# Designing an antibody Fv against a Lachnospiraceae sigma factor

The target is a sigma factor from Lachnospiraceae, possibly a single domain of it: MTKEQLGSLILDSERQLYSTAKTILFSDYDCADAIQETIVKAFSNVGTLKNDNYARTWLIRILINECYSLVRKSSKFIPLENLADRQEPESEKQRITVNCIQP

The starting Fv, numbered sequentially along its heavy (H:) and light (L:) chains: VH: QVQLQQSGPELVRPGVSVKISCKGSGYSSKFQLIHWVKQSHAESLEWIGVIITGIGVTNYNQKFKDKATMTVDISSSTAYLELARLTSEDSAIYYCARSILHKNAFEYWGQGTLVTVSS VL: DIVMTQTPKFLLVSAGDKVTITCKASQSVINYLTWYQQKPGQSPKLLIYYDSNRYTGVPDRFTGSGYGTDFTFTISTVQAEDLAVYFCQQTFNRPYTFGGGTKVEIK

In silico complex, binder last:
């Protein structure tokens, strides 16, 4: 895949990139930041893409990783809701909660 | 705050080329979308294309593919539009405009560069 | 290319009047429809993006609505400073295309 083809794919994927980031992140600023980092990594790693047919899935995978990286940075400030779950609850899907601001 | 400063008006003869500049300011992102727009008269706007800053990747309106060349100088945060083999039909105001990917709307516009092609 | 048909081309109105401008796309653009204002001697300014979202600092009298192919832009109570040409633009598919513009004059 050429850099021109990747640039076109990024432009054509705008709707999916934003909607995907928005399911993980809460603010448009964080979404824009994650998308920016995704673009940087996509161009840096385009040579590792073996099959151009998977380019969109590959691009979205980079984005999801960037989104969760931002969530992990935010989770250094432990959300107050999560303090109640110190007992080992049975089989639950992972949910990451942003900090709550107390009055 | 983002401002786009374009180069001054151009008066040129048919057949020559012109290169218009668009200097960005007031931002920290290296991956911006800079668009170029032609305004031939008050009610005629045409999209020429987009360049992704930082990497220089371009996408052109097919109508302008043989007329326009977009480039960027990352170190100076300056985008360029080169118009080749000018004719009277190329006389227009040319704008640069910036968008961010998720809005796909042109938030910031340069002041415009008047290009006049005269015999 | 997606053709954007904008009507009317010209409006002469009094201050306080309601202005309505329509924009029709030759195929669905979903909600990727933007409205710009261009005052005399100025660059276009963004008013409305994604069909109905007002850009920062844009007064409440400017509204947008629509979906798919049919879009409407309204100035509820036009002011003297609203004298401008108004453009719609689709950003659903490249090349991005503009409507032919609507010139609004205030008498």
């Amino acid at each position: 895949m050429t850099k021109e083809q990747l640039g076109s794919l990024i432009l054509d994927s705008e709707r999916q990139l934003y909607s995907t980031a928005k399911t993980i992140l809460f603010s448009d600023y964080d979404c824009a930041d994650a998308i920016q980092e995704t673009i940087v990594k996509a161009f840096s790693n385009v040579g590792t893409l073996k099959n151009d047919n998977y380019a969109r899935t590959w691009l979205i995978r980079i984005l999801i990783n960037e989104c969760y990286s931002l969530v992990r940075k935010s989770s250094k400030f432990i959300p107050l809701e999560n303090l109640a779950d110190r007992q080992e609850p049975e089989s639950e899907k992972q949910r990451i909660t942003v900090n709550c601001i107390q009055p | 705050q983002v401002q786009l400063q374009q180069s001054g008006p151009e008066l040129v003869r048919p057949g020559v080329s012109v290169k218009i500049s668009c200097k960005g300011s007031g931002y920290s992102s290296k991956f911006q979308l800079i668009h170029w727009v032609k305004q031939s008269h008050a009610e005629s706007l045409e999209w020429i294309g987009v360049i992704i800053t930082g990497i220089g990747v371009t996408n052109y309106n097919q109508k302008f593919k043989d007329k326009a060349t977009m480039t960027v100088d990352i170190s100076s945060s300056t985008a360029y539009l080169e118009l080749a083999r000018l004719t009277s039909e190329d006389s227009a105001i040319y704008y640069c405009a910036r968008s961010i990917l998720h809005k796909n709307a042109f938030e910031y516009w340069g002041q415009g560069t008047l290009v006049t092609v005269s015999s | 290319d997606i053709v954007m048909t904008q009507t009317p081309k010209f409006l002469l109105v009094s201050a306080g009047d309601k202005v309505t401008i329509t924009c029709k796309a030759s195929q669905s653009v979903i909600n990727y429809l933007t409205w710009y204002q261009q005052k005399p001697g100025q660059s276009p300014k963004l008013l409305i993006y994604y069909d109905s979202n007002r850009y920062t600092g844009v007064p409440d009298r400017f509204t947008g609505s629509g979906y798919g192919t049919d879009f409407t832009f309204t100035i509820s109570t036009v002011q003297a400073e609203d004298l401008a040409v108004y453009f719609c633009q689709q950003t659903f598919n490249r090349p991005y295309t503009f409507g032919g513009g609507t010139k609004v004059e205030i008498k």

Nothing here is measured: all structures and effects on binding are computed predictions.

## The heavy loops and CDR-L3

The first candidate is H:L101V, and the binding prediction is essentially no change. At this CDR-H3 position, leucine and valine both rest against E14 and I35 (target residues carry no prefix). The shorter hydrophobic side chain seems to do the same job. The starting Fv remains the working design, which is replaced only when a candidate improves on it.

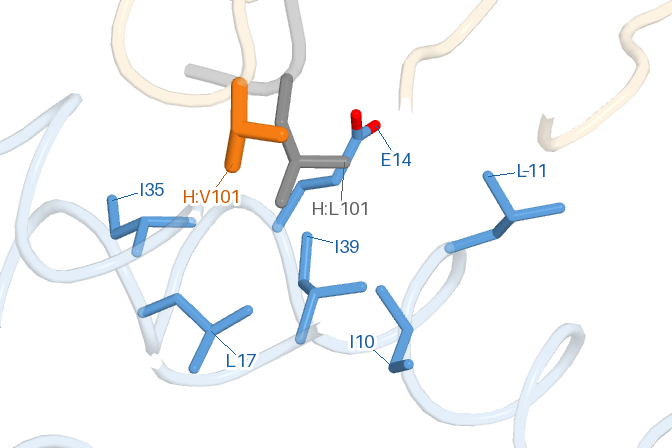
H:L101V near E14 and I35, with the old side chain gray, the new one orange and target residues blue. Here and below, any dashes link polar atoms that lie close in one sampled model; the description keeps to bonds found in a majority of the models.

After L:F92L/L:R94P, the binder is predicted to hold the target far more loosely than the working design does. In the original CDR-L3, L:F92 lies against R15 and makes a backbone hydrogen bond to it, while L:R94 hydrogen-bonds to S8, touches L11 and forms a salt bridge with D12. Proline cannot supply those polar contacts, but the variant has no reliable pose, and either mutation could be responsible.

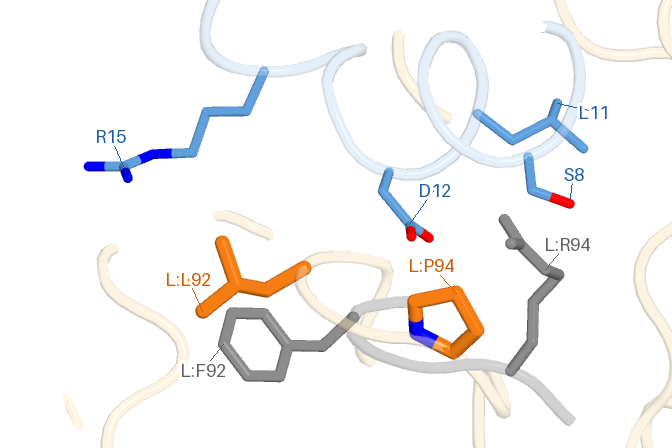
L:F92L/L:R94P with S8, L11, D12 and R15.

The H:L101F/L:Y50V variant is expected to associate about as readily as the working design. Phenylalanine adds I10 and I39 to leucine's partners, without evident benefit. In CDR-L2, neither L:Y50 nor its replacement touches the target consistently.

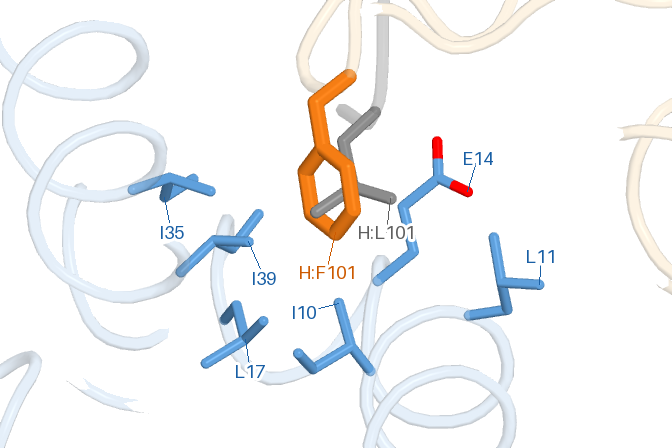
H:L101F among I10, E14, I35 and I39.

For H:F31R/L:F92D, the prediction is a large loss of binding. H:F31, in CDR-H1, normally covers Q36, I39 and V40 and makes a backbone hydrogen bond to Q36. Arginine probably suits this largely hydrophobic patch poorly. Aspartate might pair with R15, but it removes the ring that lay there. With no dependable pose, the two effects remain conjecture.

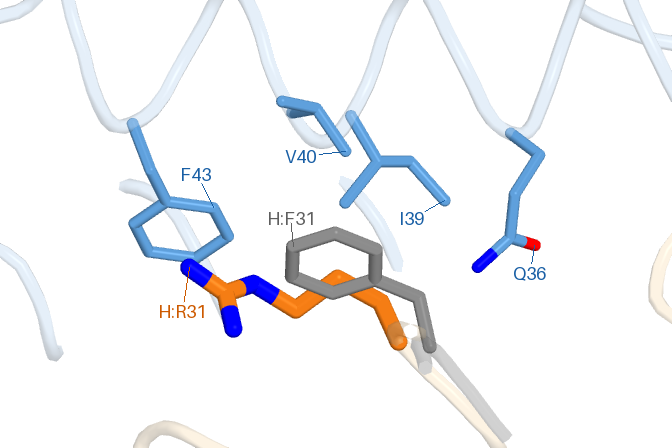
H:F31R facing Q36, I39, V40 and F43.

With H:F31A/L:R94V, the modelled hold is far looser than the working design's. Alanine removes the ring over I39 and V40, and valine can neither hydrogen-bond to S8 through its side chain nor pair with D12. Either loss could matter, and again the binder cannot be placed with confidence.

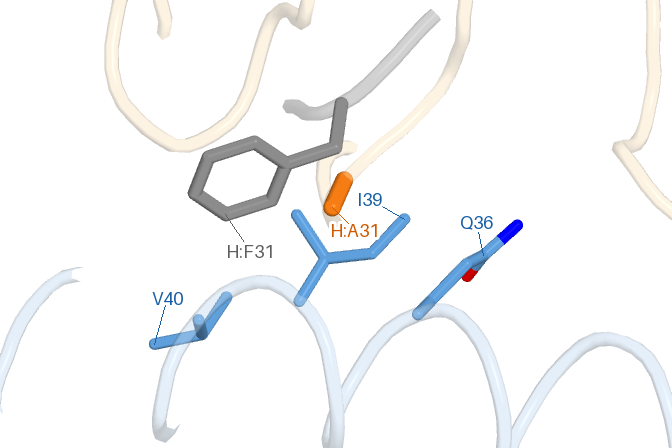
H:F31A beside Q36, I39 and V40.

The H:L33F/H:L101F variant is predicted to bind about as well as the working design. H:F33 keeps leucine's contact with L11 and adds I39, while H:F101 adds L17 to E14 and I35. Wider hydrophobic contact need not improve a design, and the starting sequence stays.

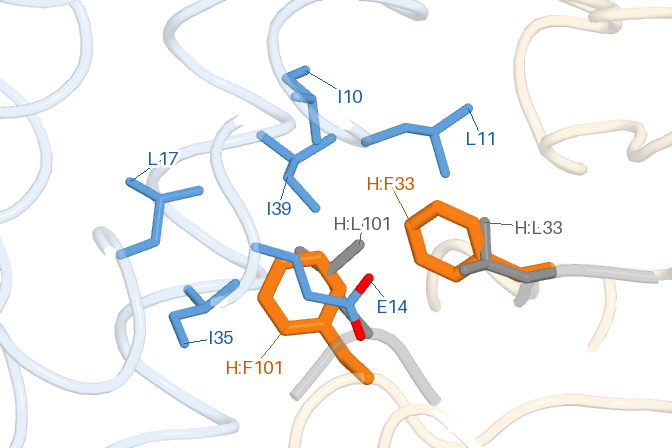
H:L33F/H:L101F near L11, L17, I35 and I39, with the old binder laid onto the new pose.

The computed verdict on H:F31Y/H:H102G is a large gain in binding. H:Y31 keeps the backbone hydrogen bond to Q36, and its packing shifts from Q36, I39 and V40 to I39, V40 and F43. Where H:H102 leaned on Y18, glycine only grazes E14 and Y18, perhaps giving CDR-H3 room to settle. H:V50, H:I52 and H:I55 also gain contacts with L11, G7 and K3, respectively. This comparison cannot divide the credit, and both mutations enter the working design.

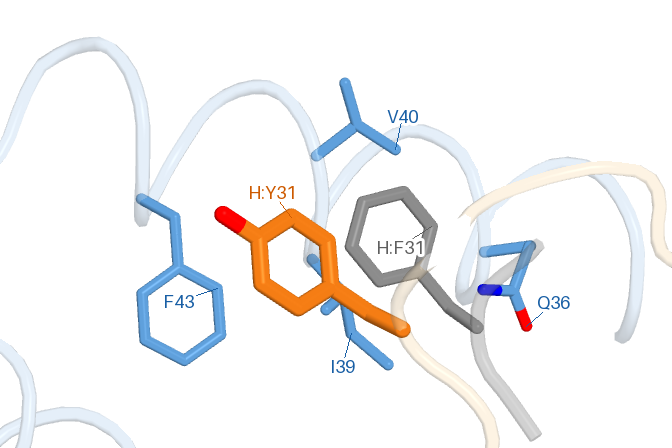
H:F31Y against Q36, I39, V40 and F43.

After L:N93R/L:Y96N, the predicted grip is about as tight as the working design's. Both L:N93 and its replacement only brush R15. The hydrogen bond from L:Y96 to E14 disappears, but L:R94 moves its salt bridge from D12 to E14, which may compensate. Neither mutation is kept.

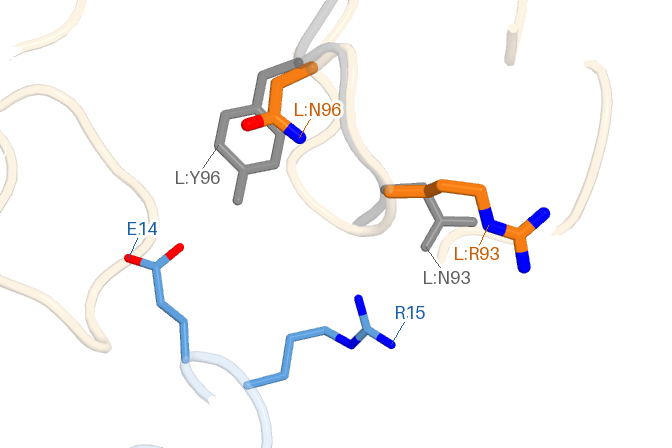
L:N93R/L:Y96N with E14 and R15.

The reversion H:Y31F is expected to associate less readily than the working design. Both rings touch I39, V40 and F43, and the backbone bond to Q36 survives, so these contacts do not explain the difference. Elsewhere, H:S29 loses a hydrogen bond to Q36 and H:G102 gains a backbone one to E14. Whatever the mechanism, this single mutation shows that tyrosine contributes, and it stays.

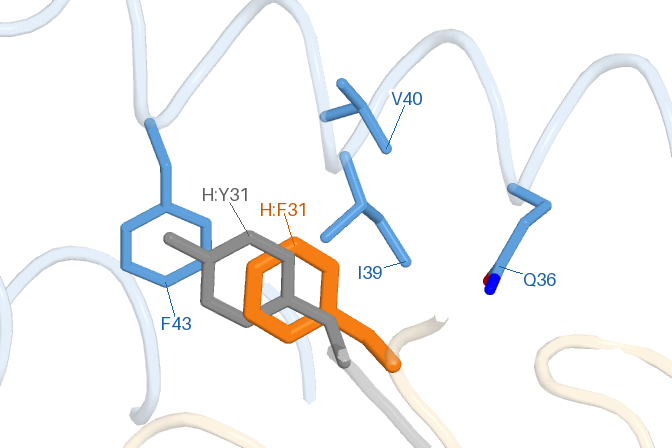
H:Y31F beside Q36, I39, V40 and F43.

## CDR-H2 and CDR-H3

For H:I52L, the binding prediction is a gain. In CDR-H2, isoleucine touches G7 and L11, whereas leucine touches G7 and F43. Moving the branch point may seat the loop better, as H:I55 now reaches E4 and H:V57 takes over L11 from H:V50. Although the L:Y49 hydrogen bond to D28 and the L:R94 salt bridge to D12 are lost, H:L52 joins the working design.

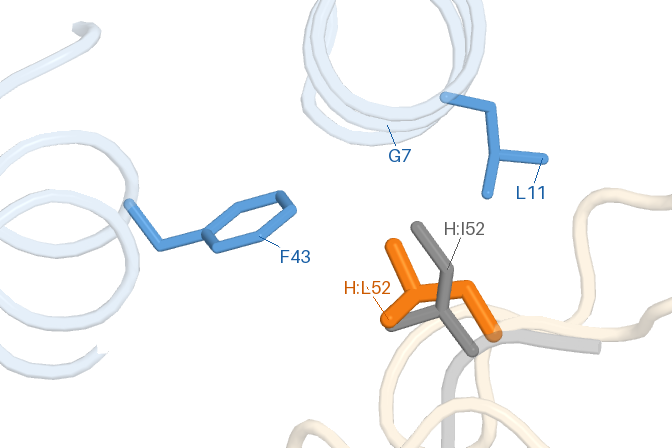
H:I52L among G7, L11 and F43.

After H:I100L/H:G102R, the binder is computed to hold on far more loosely. H:L100 settles against A32, which isoleucine only skimmed, and H:R102 presses on E14 without forming a salt bridge. Meanwhile H:K103 leaves A32 and H:N104 leaves E14. A long side chain in place of glycine may disturb the loop, though leucine could share the blame.

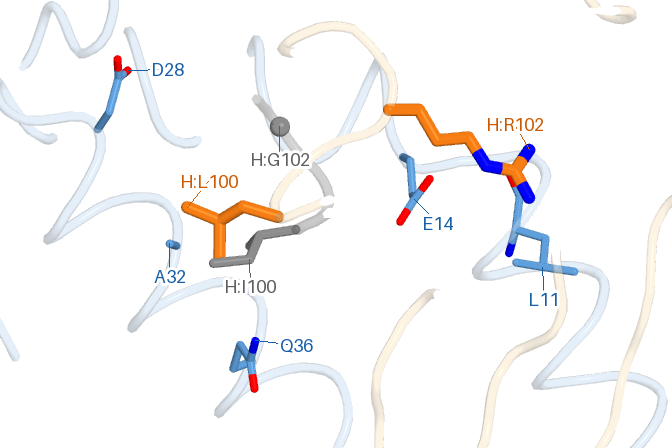
H:I100L/H:G102R near E14, A32 and Q36, with the old binder laid onto the new pose.

The H:V57Y/H:G102Y variant is predicted to associate far less readily than the working design. H:Y57 keeps valine's contacts with E4 and G7 but loses L11. H:Y102 reaches Y18, D28, A32 and I35, much more than glycine does, yet the pose shifts, taking H:L52 off G7 and H:I55 off K3 and E4. Bulk at either site may displace CDR-H2.

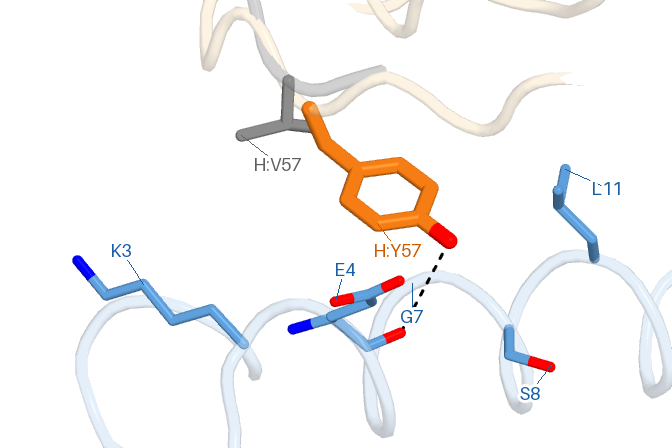
H:V57Y near E4, G7 and L11, with the old binder laid onto the new pose.

The computed result for H:I100K/H:L101V is a gain in binding. Lysine lies along Q36, which isoleucine hardly reached. Valine retains leucine's contacts with I10, E14, I35 and I39 and adds a backbone hydrogen bond to Q36, so closer engagement of that glutamine may explain the gain. H:L101V was neutral earlier, but in another background, so lysine cannot take sole credit. Both are carried forward.

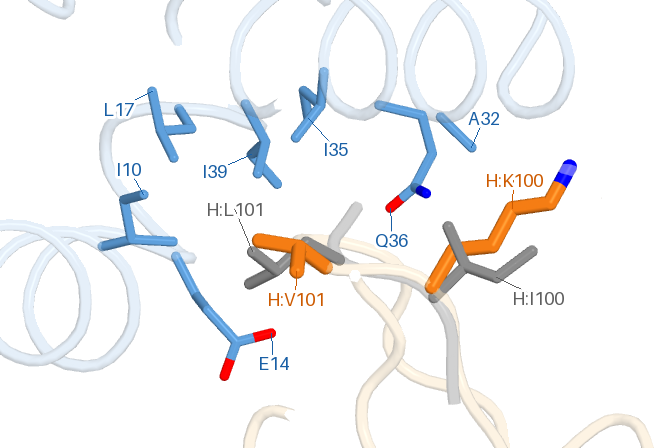
H:I100K/H:L101V with I10, E14, I35, Q36 and I39.

With H:V101Y, the modelled hold is looser than that of the new working design. Tyrosine still touches I10, I35 and I39, but gives up E14 and the backbone bond to Q36, and H:G102 loses its backbone bond to E14. Since phenylalanine was tolerated earlier, size alone is an incomplete explanation. The hydroxyl may fit poorly, or the altered loop may no longer accommodate a ring.

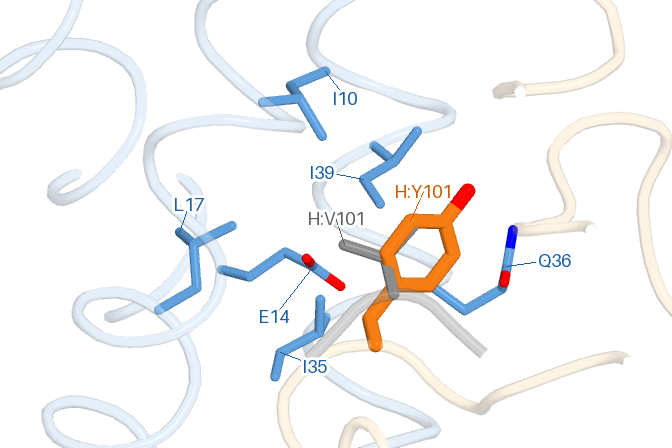
H:V101Y among I10, E14, I35, Q36 and I39.

The H:Y31W/H:V101R variant is expected to bind far less readily than the working design. Tryptophan still covers I39, V40 and F43, whereas arginine keeps only I35 and I39. Both positions lose their backbone bonds to Q36, as does H:G102 to E14. A larger ring, a charge beside hydrophobic residues, or both may pull the loops out of register.

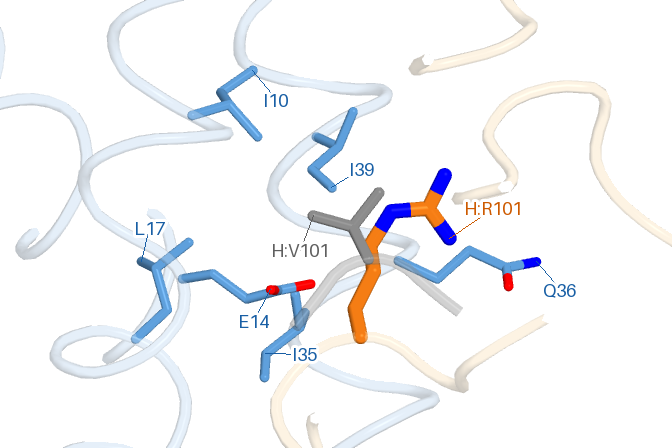
H:V101R facing E14, I35, Q36 and I39.

## CDR-L1 and the heavy-chain rim

For H:T58P/L:Y32F, the binding prediction is little or no change. H:P58 only grazes L11, as threonine did. In CDR-L1, phenylalanine rests on R15 just as tyrosine does, suggesting that the hydroxyl is dispensable here. The working design is unchanged.

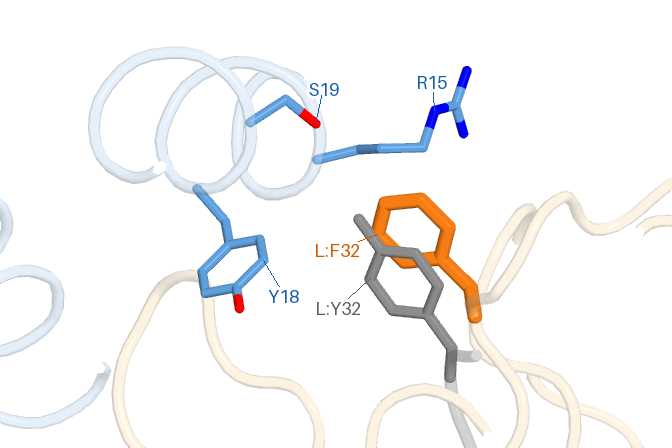
L:Y32F beside R15, Y18 and S19.

After H:S29D/L:Y32W, the binder is predicted to hold on about as tightly as the working design. H:S29 has only glancing contact with Q36 and V40, and aspartate makes no lasting contact, so there is probably little to lose. L:W32 keeps R15 and adds Y18, but the pair brings no net advantage and is not adopted.

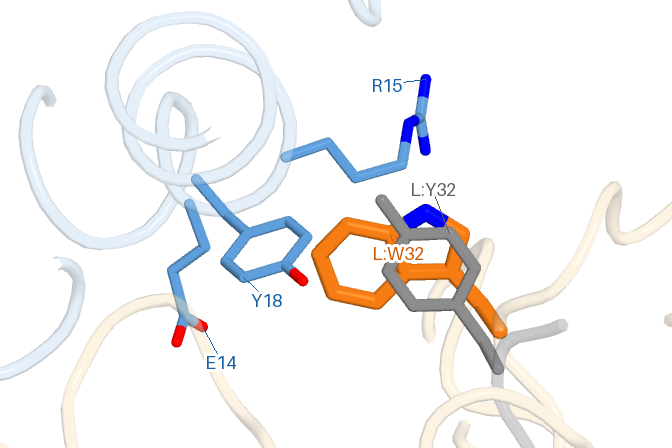
L:Y32W beside E14, R15 and Y18.

## The whole interface

The best design carries H:F31Y/H:I52L/H:I100K/H:L101V/H:H102G and the original light chain. Its interface is modelled with confidence, and its predicted binding is far better than that of the starting Fv.

Its sequence is: VH: QVQLQQSGPELVRPGVSVKISCKGSGYSSKYQLIHWVKQSHAESLEWIGVILTGIGVTNYNQKFKDKATMTVDISSSTAYLELARLTSEDSAIYYCARSKVGKNAFEYWGQGTLVTVSS VL: DIVMTQTPKFLLVSAGDKVTITCKASQSVINYLTWYQQKPGQSPKLLIYYDSNRYTGVPDRFTGSGYGTDFTFTISTVQAEDLAVYFCQQTFNRPYTFGGGTKVEIK

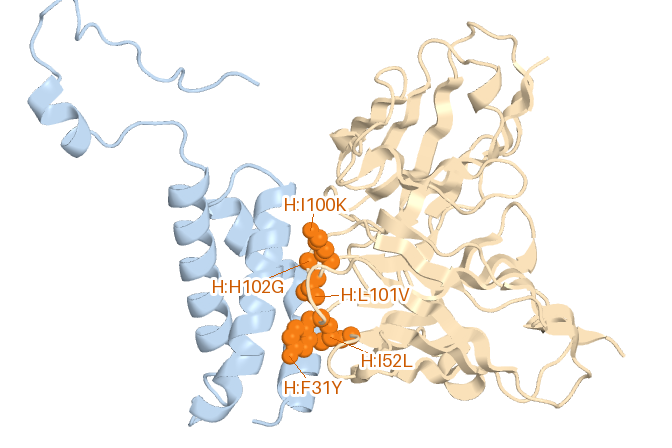
The final complex, with the target pale blue, the binder pale orange and the mutated side chains as orange spheres.

The predictions favor hydrophobic cover of the target's helices, combined with backbone hydrogen bonds to Q36, E14 and R15. At H:31 they prefer tyrosine, lying over I39, V40 and F43. In CDR-H2, the aliphatic H:L52, H:I55 and H:V57 cover the surface around E4, G7, L11 and F43. In CDR-H3, the favored combination is H:K100 along Q36, a compact H:V101 against I10, I35 and I39, and H:G102 bonding to E14.

On the light chain, the predictions accept any of the three aromatics tried at L:32 beside R15. They favor keeping the ring of L:F92 on R15 and the positive charge of L:R94 near D12 and E14, although the evidence for both comes from paired mutations.

They disfavor tyrosine at H:101 and, again only in pairs, arginine there, bulky residues at H:57 or H:102, and alanine, arginine or tryptophan at H:31. Extra contact alone is a poor guide: the favored side chains fit this surface while leaving the backbone hydrogen bonds intact.